The target was a sigma 54 modulation/S30EA-like ribosomal protein from Nocardia, or possibly one domain of it. Its site spanned several strands, neighbouring loops and one side of a helix.

Target sequence: MQIQVNTDSTITGSADLVQQAEATIGTHLERFADQLTRVEVHLSDQNGAKGGSDDIKCVLEARPAGQPPVVVTHRAGSVEASYTGAAEEMNRLLTSRYGKLRHTKGGESIRHLPVD

Starting nanobody: QVQLQESGGGLVQAGGSLRLSCAASGYTISDALNAWYRQAPGKEREFVAAIGIFGGTNYADSVKGRFTISRDNAKNTVYLQMNSLKPEDTAVYYCAAEWPEYGGNTEYWGQGTQVTVSS

Predicted complex (target, then binder):
Amino acid sequence: MQIQVNTDSTITGSADLVQQAEATIGTHLERFADQLTRVEVHLSDQNGAKGGSDDIKCVLEARPAGQPPVVVTHRAGSVEASYTGAAEEMNRLLTSRYGKLRHTKGGESIRHLPVD
Amino acid sequence: QVQLQESGGGLVQAGGSLRLSCAASGYTISDALNAWYRQAPGKEREFVAAIGIFGGTNYADSVKGRFTISRDNAKNTVYLQMNSLKPEDTAVYYCAAEWPEYGGNTEYWGQGTQVTVSS
């Protein structure tokens, strides 16, 4: 599982920030590491009212091999809280979408039955 | 009001190429995950390709190297370039959009466009 962290011009990216975000997200998504090829992280400061809470936005996109991606957005008052909350939500969504498949069969999604 | 409208389907010989378009209205395509799915008669709908909010792409194994998803944000349109087409690619192709906040339950679908590949 490869984790790519991106910041926009409103957030000073650093090796420490990237390393910390990668570690946190990797821990939260560890159960899916064999299934995910890439996780992309985008951090931005929303610049609305200066000084408002929940100004930091994290968009997290997980790409399972050969499967549709899953994407979440989380907002928080700090960079760390934003990516931590996004990782928690992504874990919930991946568990719901792929948890049964990983638990019973692996490698193939049985949840994608024909629609109509 | 979100609408997705596919076009560009048709009949093509094996080995040929076709480009599908998905014109979106009611949302900005760069704010969502945009995808193509297909369904052949008597088969389950299957994932084909997706382009994420960051522009990253993902493909089903059966189409890697032959199909390319892209988008034009100025035209609010998602594309699927299909090369080296095979009879197995015959299906109705659907465009779909999914927002990042609630696990795929907020998704929209087009009506579909038929692609038929003759041998």

All structures and outcomes here were computed, not measured. Numbering runs sequentially along each chain, without an antibody scheme. Each candidate carried substitutions in the baseline, the best nanobody so far.

## Candidate 1

Relative to the baseline, phenylalanine in place of Leu33 and Tyr102, with tyrosine in place of Phe54, was predicted to bind far worse. Leu33 had rested against target Pro69 and Val71, and Phe54 against target Glu40, His42, Val59 and Glu61. No reliable pose emerged, perhaps because both side chains grew.

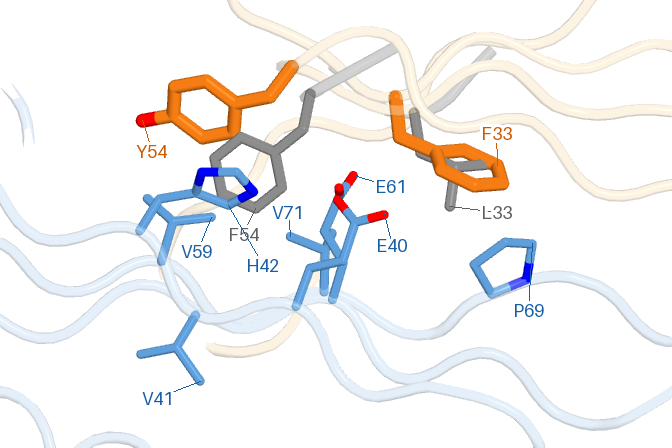
Tyrosine replacing Phe54 and phenylalanine replacing Leu33 near target His42 and Val71, with old side chains gray, new ones orange and target residues blue. The close-ups each come from a single predicted structure, whose polar contacts are dashed; the discussion ignores those that don't recur across predictions.

## Candidate 2

Introducing alanine in place of Gly52, phenylalanine in place of Ile53 and glutamate in place of Pro100 sharply lowered predicted binding. Pro100, in CDR3, had lain along target Val71, Val72 and Thr73, a largely nonpolar stretch probably unsuited to a carboxylate. The new contacts were uncertain.

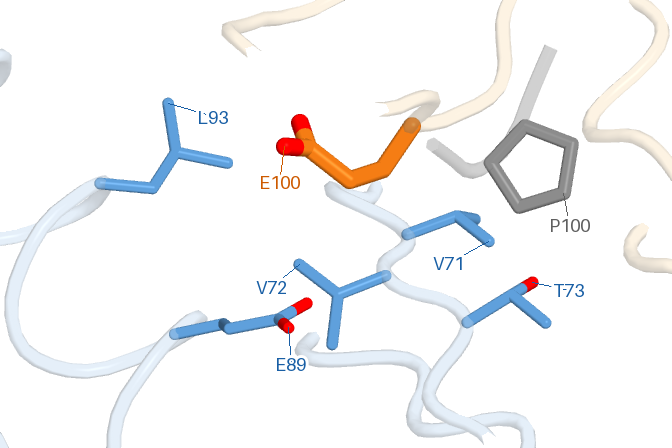
Glutamate replacing Pro100 near target Val71, Val72 and Thr73.

## Candidate 3

The binder received serine in place of Thr28, glutamate in place of Asn58 and tyrosine in place of Trp99. Its predicted grip stayed about the same, and the baseline stood. Asn58 had hydrogen-bonded to the target backbone at Pro64 and Gln67; glutamate bonded to target Gly66 instead, plausibly an even exchange. The other positions made no lasting contact.

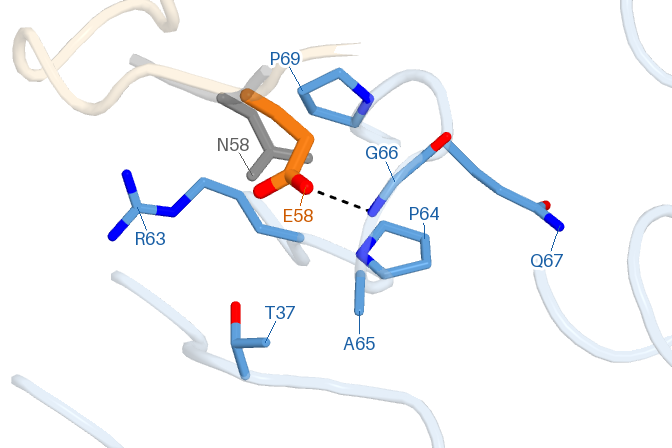
Glutamate replacing Asn58 near target Pro64, Gly66 and Gln67.

## Candidate 4

Against the baseline, glutamine in place of Phe54, serine in place of Pro100 and phenylalanine in place of Tyr102 gave far worse predicted binding. Two rings that had covered the target's strands became polar side chains, possibly explaining why the binder found no convincing position.

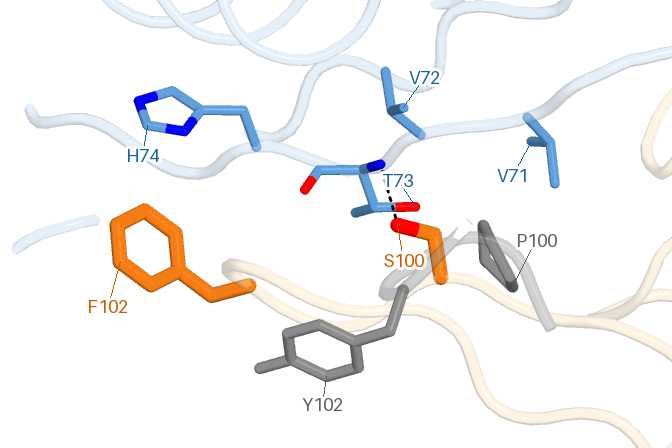
Serine replacing Pro100 and phenylalanine replacing Tyr102, with target Val71 to His74.

## Candidate 5

Introducing lysine in place of Gly52, tyrosine in place of Phe54 and isoleucine in place of Thr57 greatly lowered expected binding and left the pose unresolved. Gly52 and Thr57 had only grazed target Glu61 and Arg63, respectively, but larger residues may have crowded CDR2.

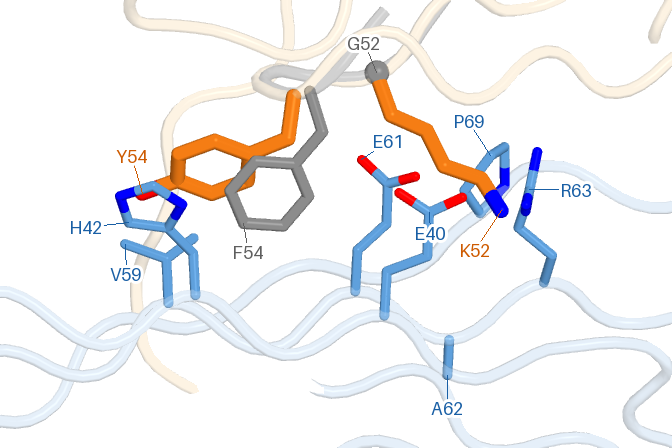
Tyrosine replacing Phe54 and lysine replacing Gly52, overlaid on the baseline pose near target Glu61.

## Candidate 6

The binder took aspartate in place of Ser30, glycine in place of Asn58 and glutamate in place of Trp99. Its modelled grip was essentially unchanged, so none was kept. Positions 30 and 99 stayed off the interface, and position 58 lost its contacts. Binder Glu98 newly met target Val71, and binder Glu107 paired with target Arg97, perhaps compensating.

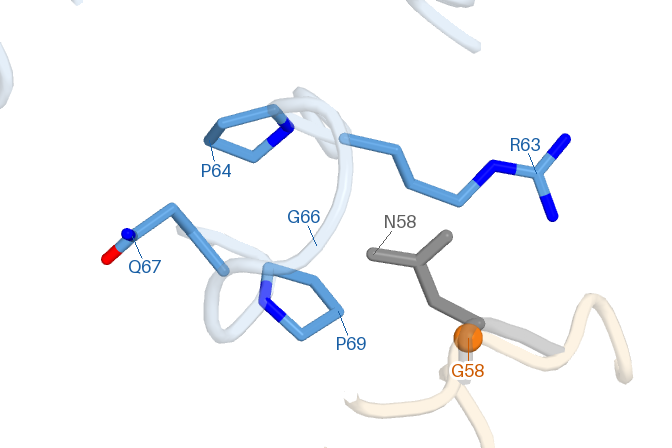
Glycine replacing Asn58 near target Arg63, Pro64 and Gln67.

## Candidate 7

Relative to the baseline, leucine in place of Ile53, tryptophan in place of Phe54 and arginine in place of Asn58 gave far worse computed binding, without a dependable pose. Asn58 had leaned on target Arg63, which might repel another arginine, and tryptophan may have been too bulky.

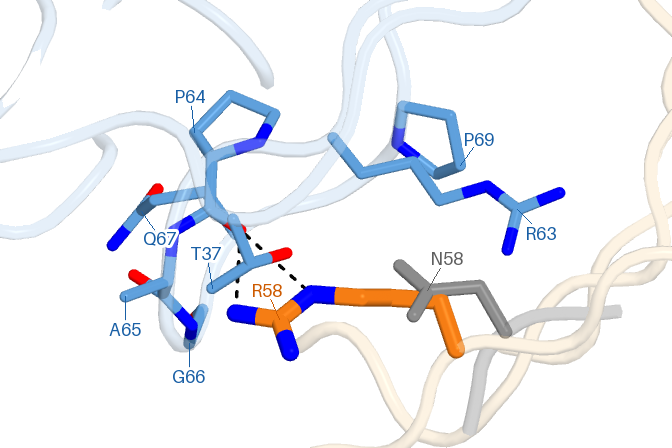
Arginine replacing Asn58 near target Arg63 and Gln67.

## Candidate 8

Introducing serine in place of Phe54, glutamine in place of Glu98 and histidine in place of Glu101 lowered predicted binding. The pose shifted, and serine offered a hydrogen bond to target Glu40 where phenylalanine had packed broadly. Neutral glutamine lost the salt bridge to target Arg97, while histidine only brushed target Thr73, against which Glu101 had rested.

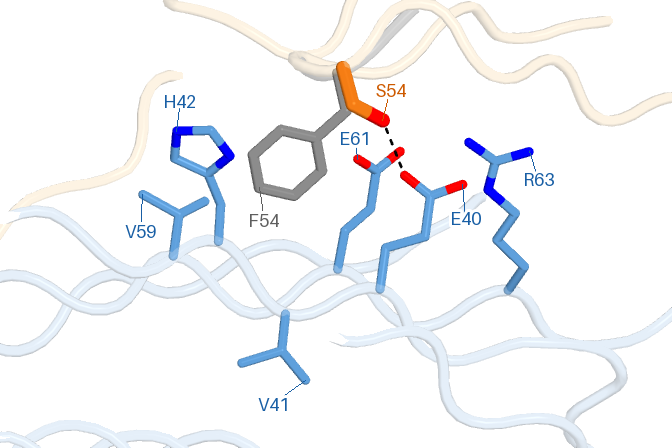
Serine replacing Phe54 near target Glu40 and His42.

## Candidate 9

The binder received lysine in place of Gly52, leucine in place of Pro100 and tyrosine in place of Gly103. Its predicted grip loosened greatly, and its placement became uncertain. Gly103 had skimmed target Leu93; exchanging both glycine and proline may have reshaped CDR3.

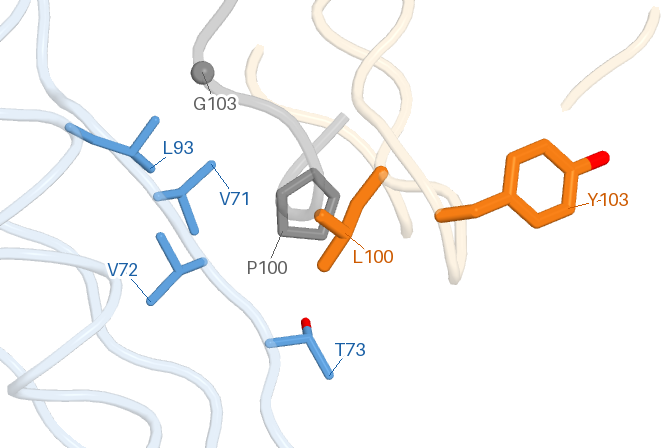
Leucine replacing Pro100 and tyrosine replacing Gly103, overlaid on the baseline pose near target Val71 and Leu93.

## Candidate 10

Compared with the baseline, proline in place of Ala50, with isoleucine in place of Phe54 and Tyr102, was expected to bind far worse. No credible complex emerged. Ala50 had touched target Pro69; proline could have distorted the binder's strand, while isoleucine lacked the flat face of Phe54.

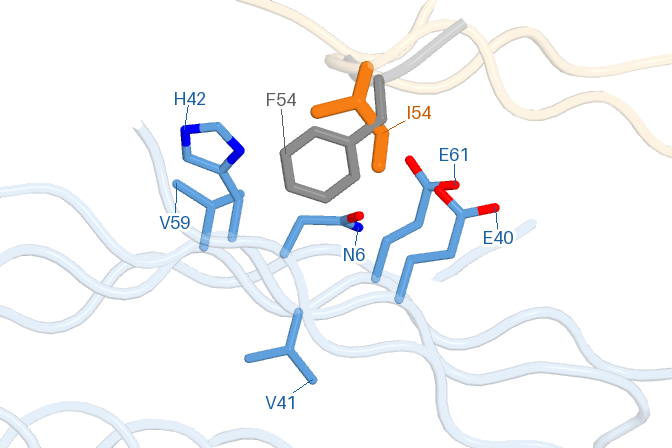
Isoleucine replacing Phe54, overlaid on the baseline pose near target His42 and Val59.

## Candidate 11

Introducing alanine in place of Leu33 and Gly103, with phenylalanine in place of Glu101, steeply lowered computed binding. Ala33 may have been too short to cover target Pro69 and Val71, though there was no trustworthy pose to check.

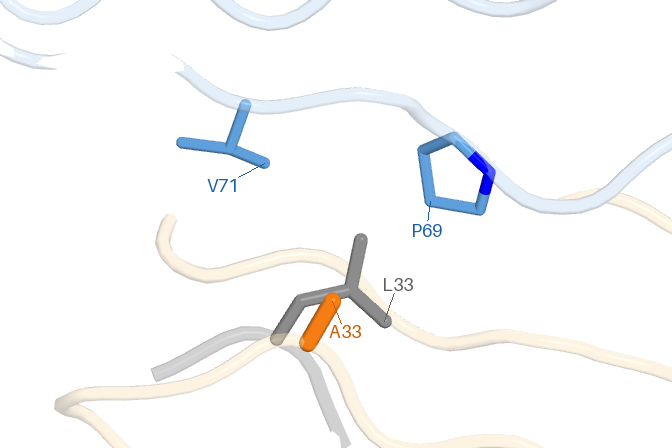
Alanine replacing Leu33 near target Pro69 and Val71.

## Candidate 12

The binder took tyrosine in place of Leu33 and Pro100, and glutamine in place of Gly52. Its modelled grip became much looser and its pose indeterminate. Leu33 and Pro100 had both met target Val71, where two aromatic rings probably lacked room.

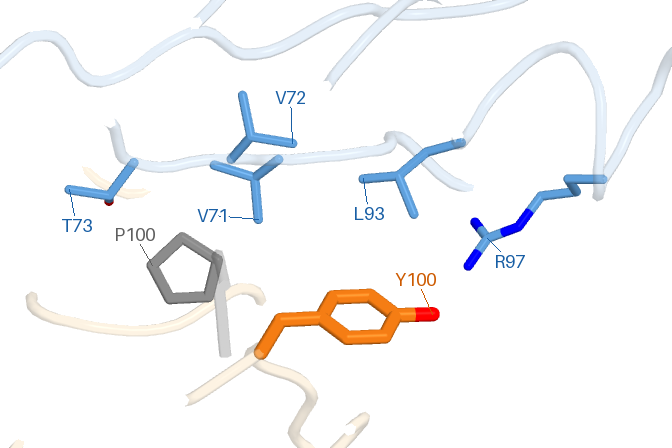
Tyrosine replacing Pro100, overlaid on the baseline pose near target Val71 and Thr73.

## Candidate 13

Relative to the baseline, leucine in place of Phe54, serine in place of Asn58 and aspartate in place of Glu101 gave far worse predicted binding. The smaller side chains apparently fell short. Leucine kept target Glu40 and His42 but lost Val59 and Glu61, serine traded its predecessor's hydrogen bonds for contact with target Pro69, and aspartate lost target Thr73.

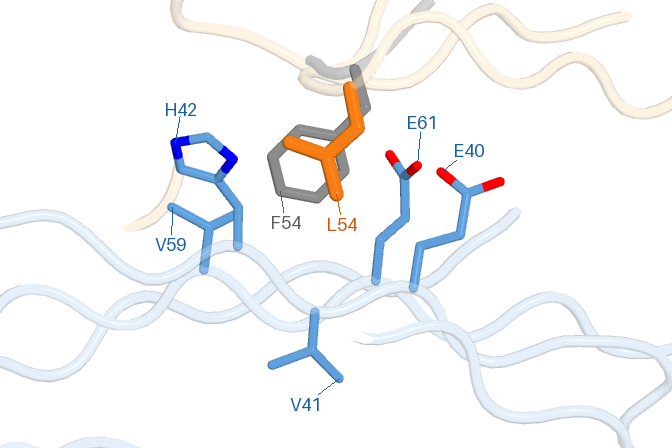
Leucine replacing Phe54 near target Glu40, His42, Val59 and Glu61.

## Candidate 14

Introducing asparagine in place of Ile53, serine in place of Phe54 and isoleucine in place of Asn58 greatly lowered expected binding, leaving no clear pose. CDR2 had lost nonpolar surface facing the target's strands and a hydrogen-bonding side chain facing its loop; either could have mattered.

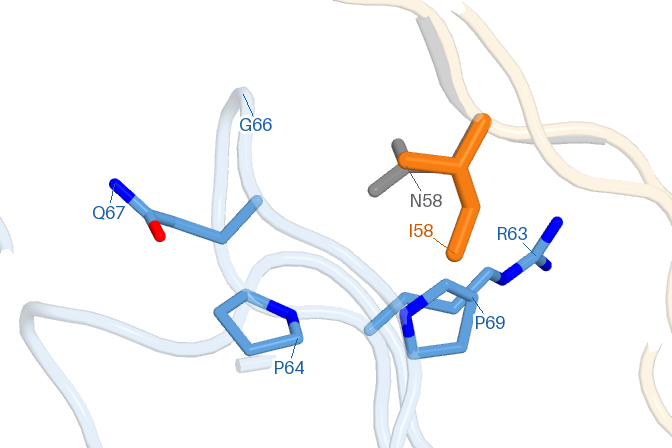
Isoleucine replacing Asn58, overlaid on the baseline pose near target Arg63 and Gln67.

## Candidate 15

The binder received valine in place of Leu33 and Ile53, and glutamate in place of Asn58. Its predicted grip tightened, making this the new baseline. Val33 still covered target Pro69 and Val71. Val53 kept the backbone hydrogen bond to target Glu61 and added packing against that residue and Val71. Glu58 bonded to the backbone of target Gly66, while binder Tyr37 lost target Pro68. The valines may have seated better, though neither was tested alone.

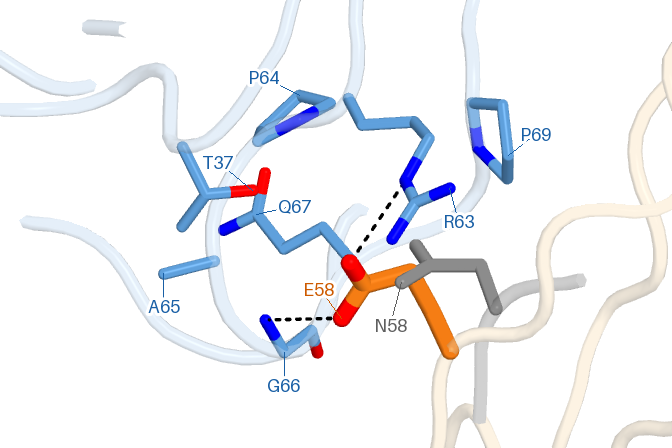
Glutamate replacing Asn58 near target Arg63 and Gly66.

## Candidate 16

Against the new baseline, isoleucine in place of Val53, with leucine in place of Phe54 and Glu58, was predicted to bind far worse. The binder could not be placed reliably, perhaps for want of both the aromatic ring and the hydrogen bond to target Gly66.

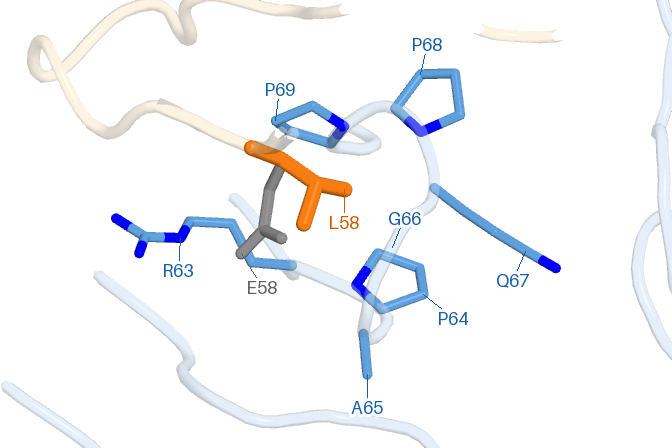
Leucine replacing Glu58, overlaid on the baseline pose near target Arg63 and Gly66.

## Candidate 17

Introducing isoleucine in place of Val53, aspartate in place of Glu58 and leucine in place of Trp99 lowered computed binding. Position 53 lost its packing against target Glu61, and position 99 its faint touch on target Val71. Aspartate exchanged the bond to target Gly66 for a salt bridge with target Arg63. Binder Thr57 and Glu107 also gained polar contacts, so the contacts did not readily explain the decline.

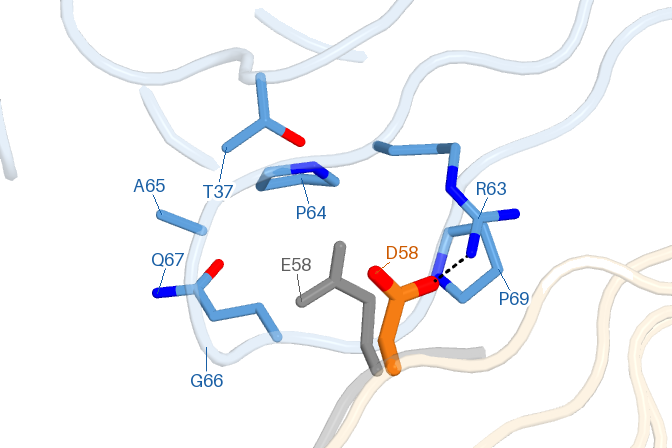
Aspartate replacing Glu58 near target Arg63 and Gly66.

## Candidate 18

The binder took aspartate in place of Glu98, lysine in place of Thr106 and valine in place of Glu107. Its modelled grip tightened, and all three were carried forward. The shorter acid preserved the salt bridge to target Arg97, which Val107 now grazed, while Lys106 stayed clear. Binder Thr57 gained a backbone hydrogen bond to target Arg63, and binder Phe47 lost target Gly66. No single substitution could be credited.

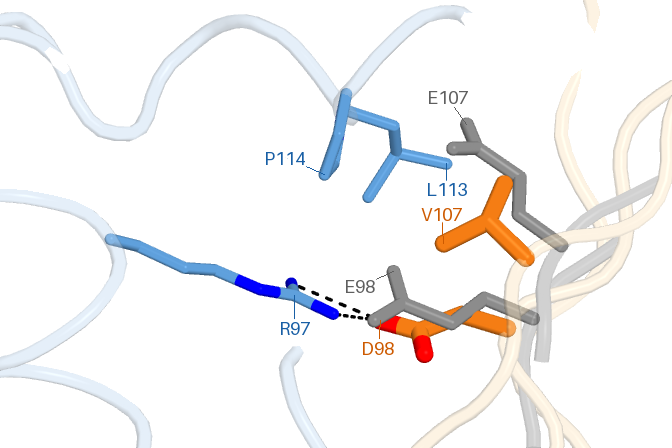
Aspartate replacing Glu98 and valine replacing Glu107 near target Arg97, Leu113 and Pro114.

## Candidate 19

Relative to the baseline, serine in place of Thr28 and Tyr102, with tyrosine in place of Trp99, was predicted to bind better, and all were kept. None of these positions held a steady contact before or after, so the contacts left the gain unexplained.

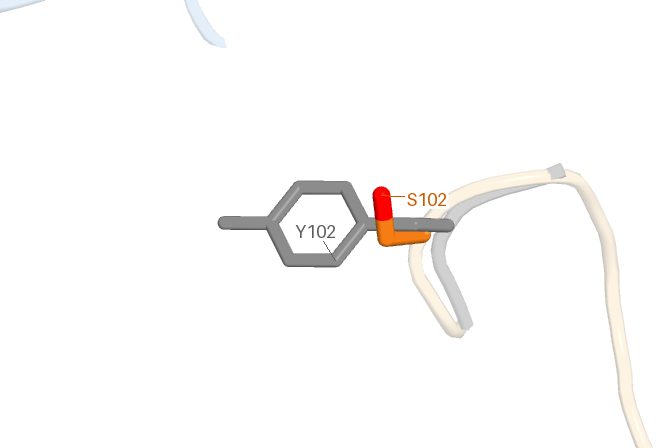
Serine replacing Tyr102, with no target residue near enough to draw.

## What the predictions favored

Candidate 19 was the best overall, with a confidently modelled interface and far better predicted binding than the starting nanobody.

Final sequence: QVQLQESGGGLVQAGGSLRLSCAASGYSISDAVNAWYRQAPGKEREFVAAIGVFGGTEYADSVKGRFTISRDNAKNTVYLQMNSLKPEDTAVYYCAADYPESGGNKVYWGQGTQVTVSS

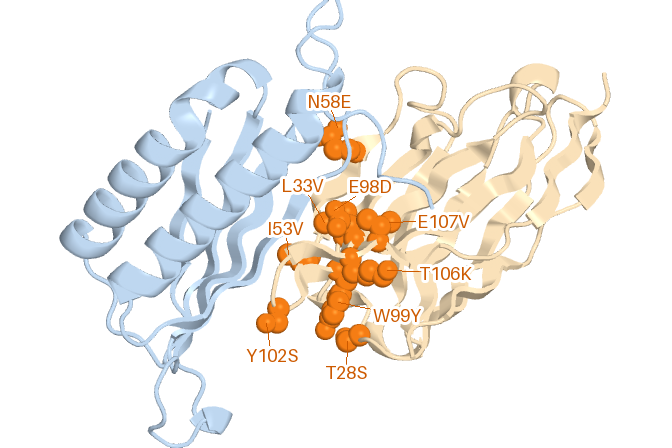
The final complex, with the target pale blue, the binder pale orange and substituted side chains as orange spheres.

On the target's strands, the predictions favored compact nonpolar binder residues: Val33 and Pro100 around target Val71, Val53 with its backbone bonded to target Glu61, and Phe54 across target Glu40, His42, Val59 and Glu61. Acids suited the flanks, where binder Glu58 and Asp98 paired with target Arg63 and Arg97 in the final model. There, binder Tyr37, Arg45, Val107 and Trp109 also held the target's tail from His112 to Val115, although no candidate isolated that contribution.

The predictions argued against replacing binder Phe54 or Pro100, enlarging Gly52, or putting alanine or an aromatic ring at position 33. Every candidate that did so fared worse, though always with other substitutions alongside. They favored keeping those two rings and the glycine, with modestly sized aliphatic neighbours and an acid facing each of the two target arginines.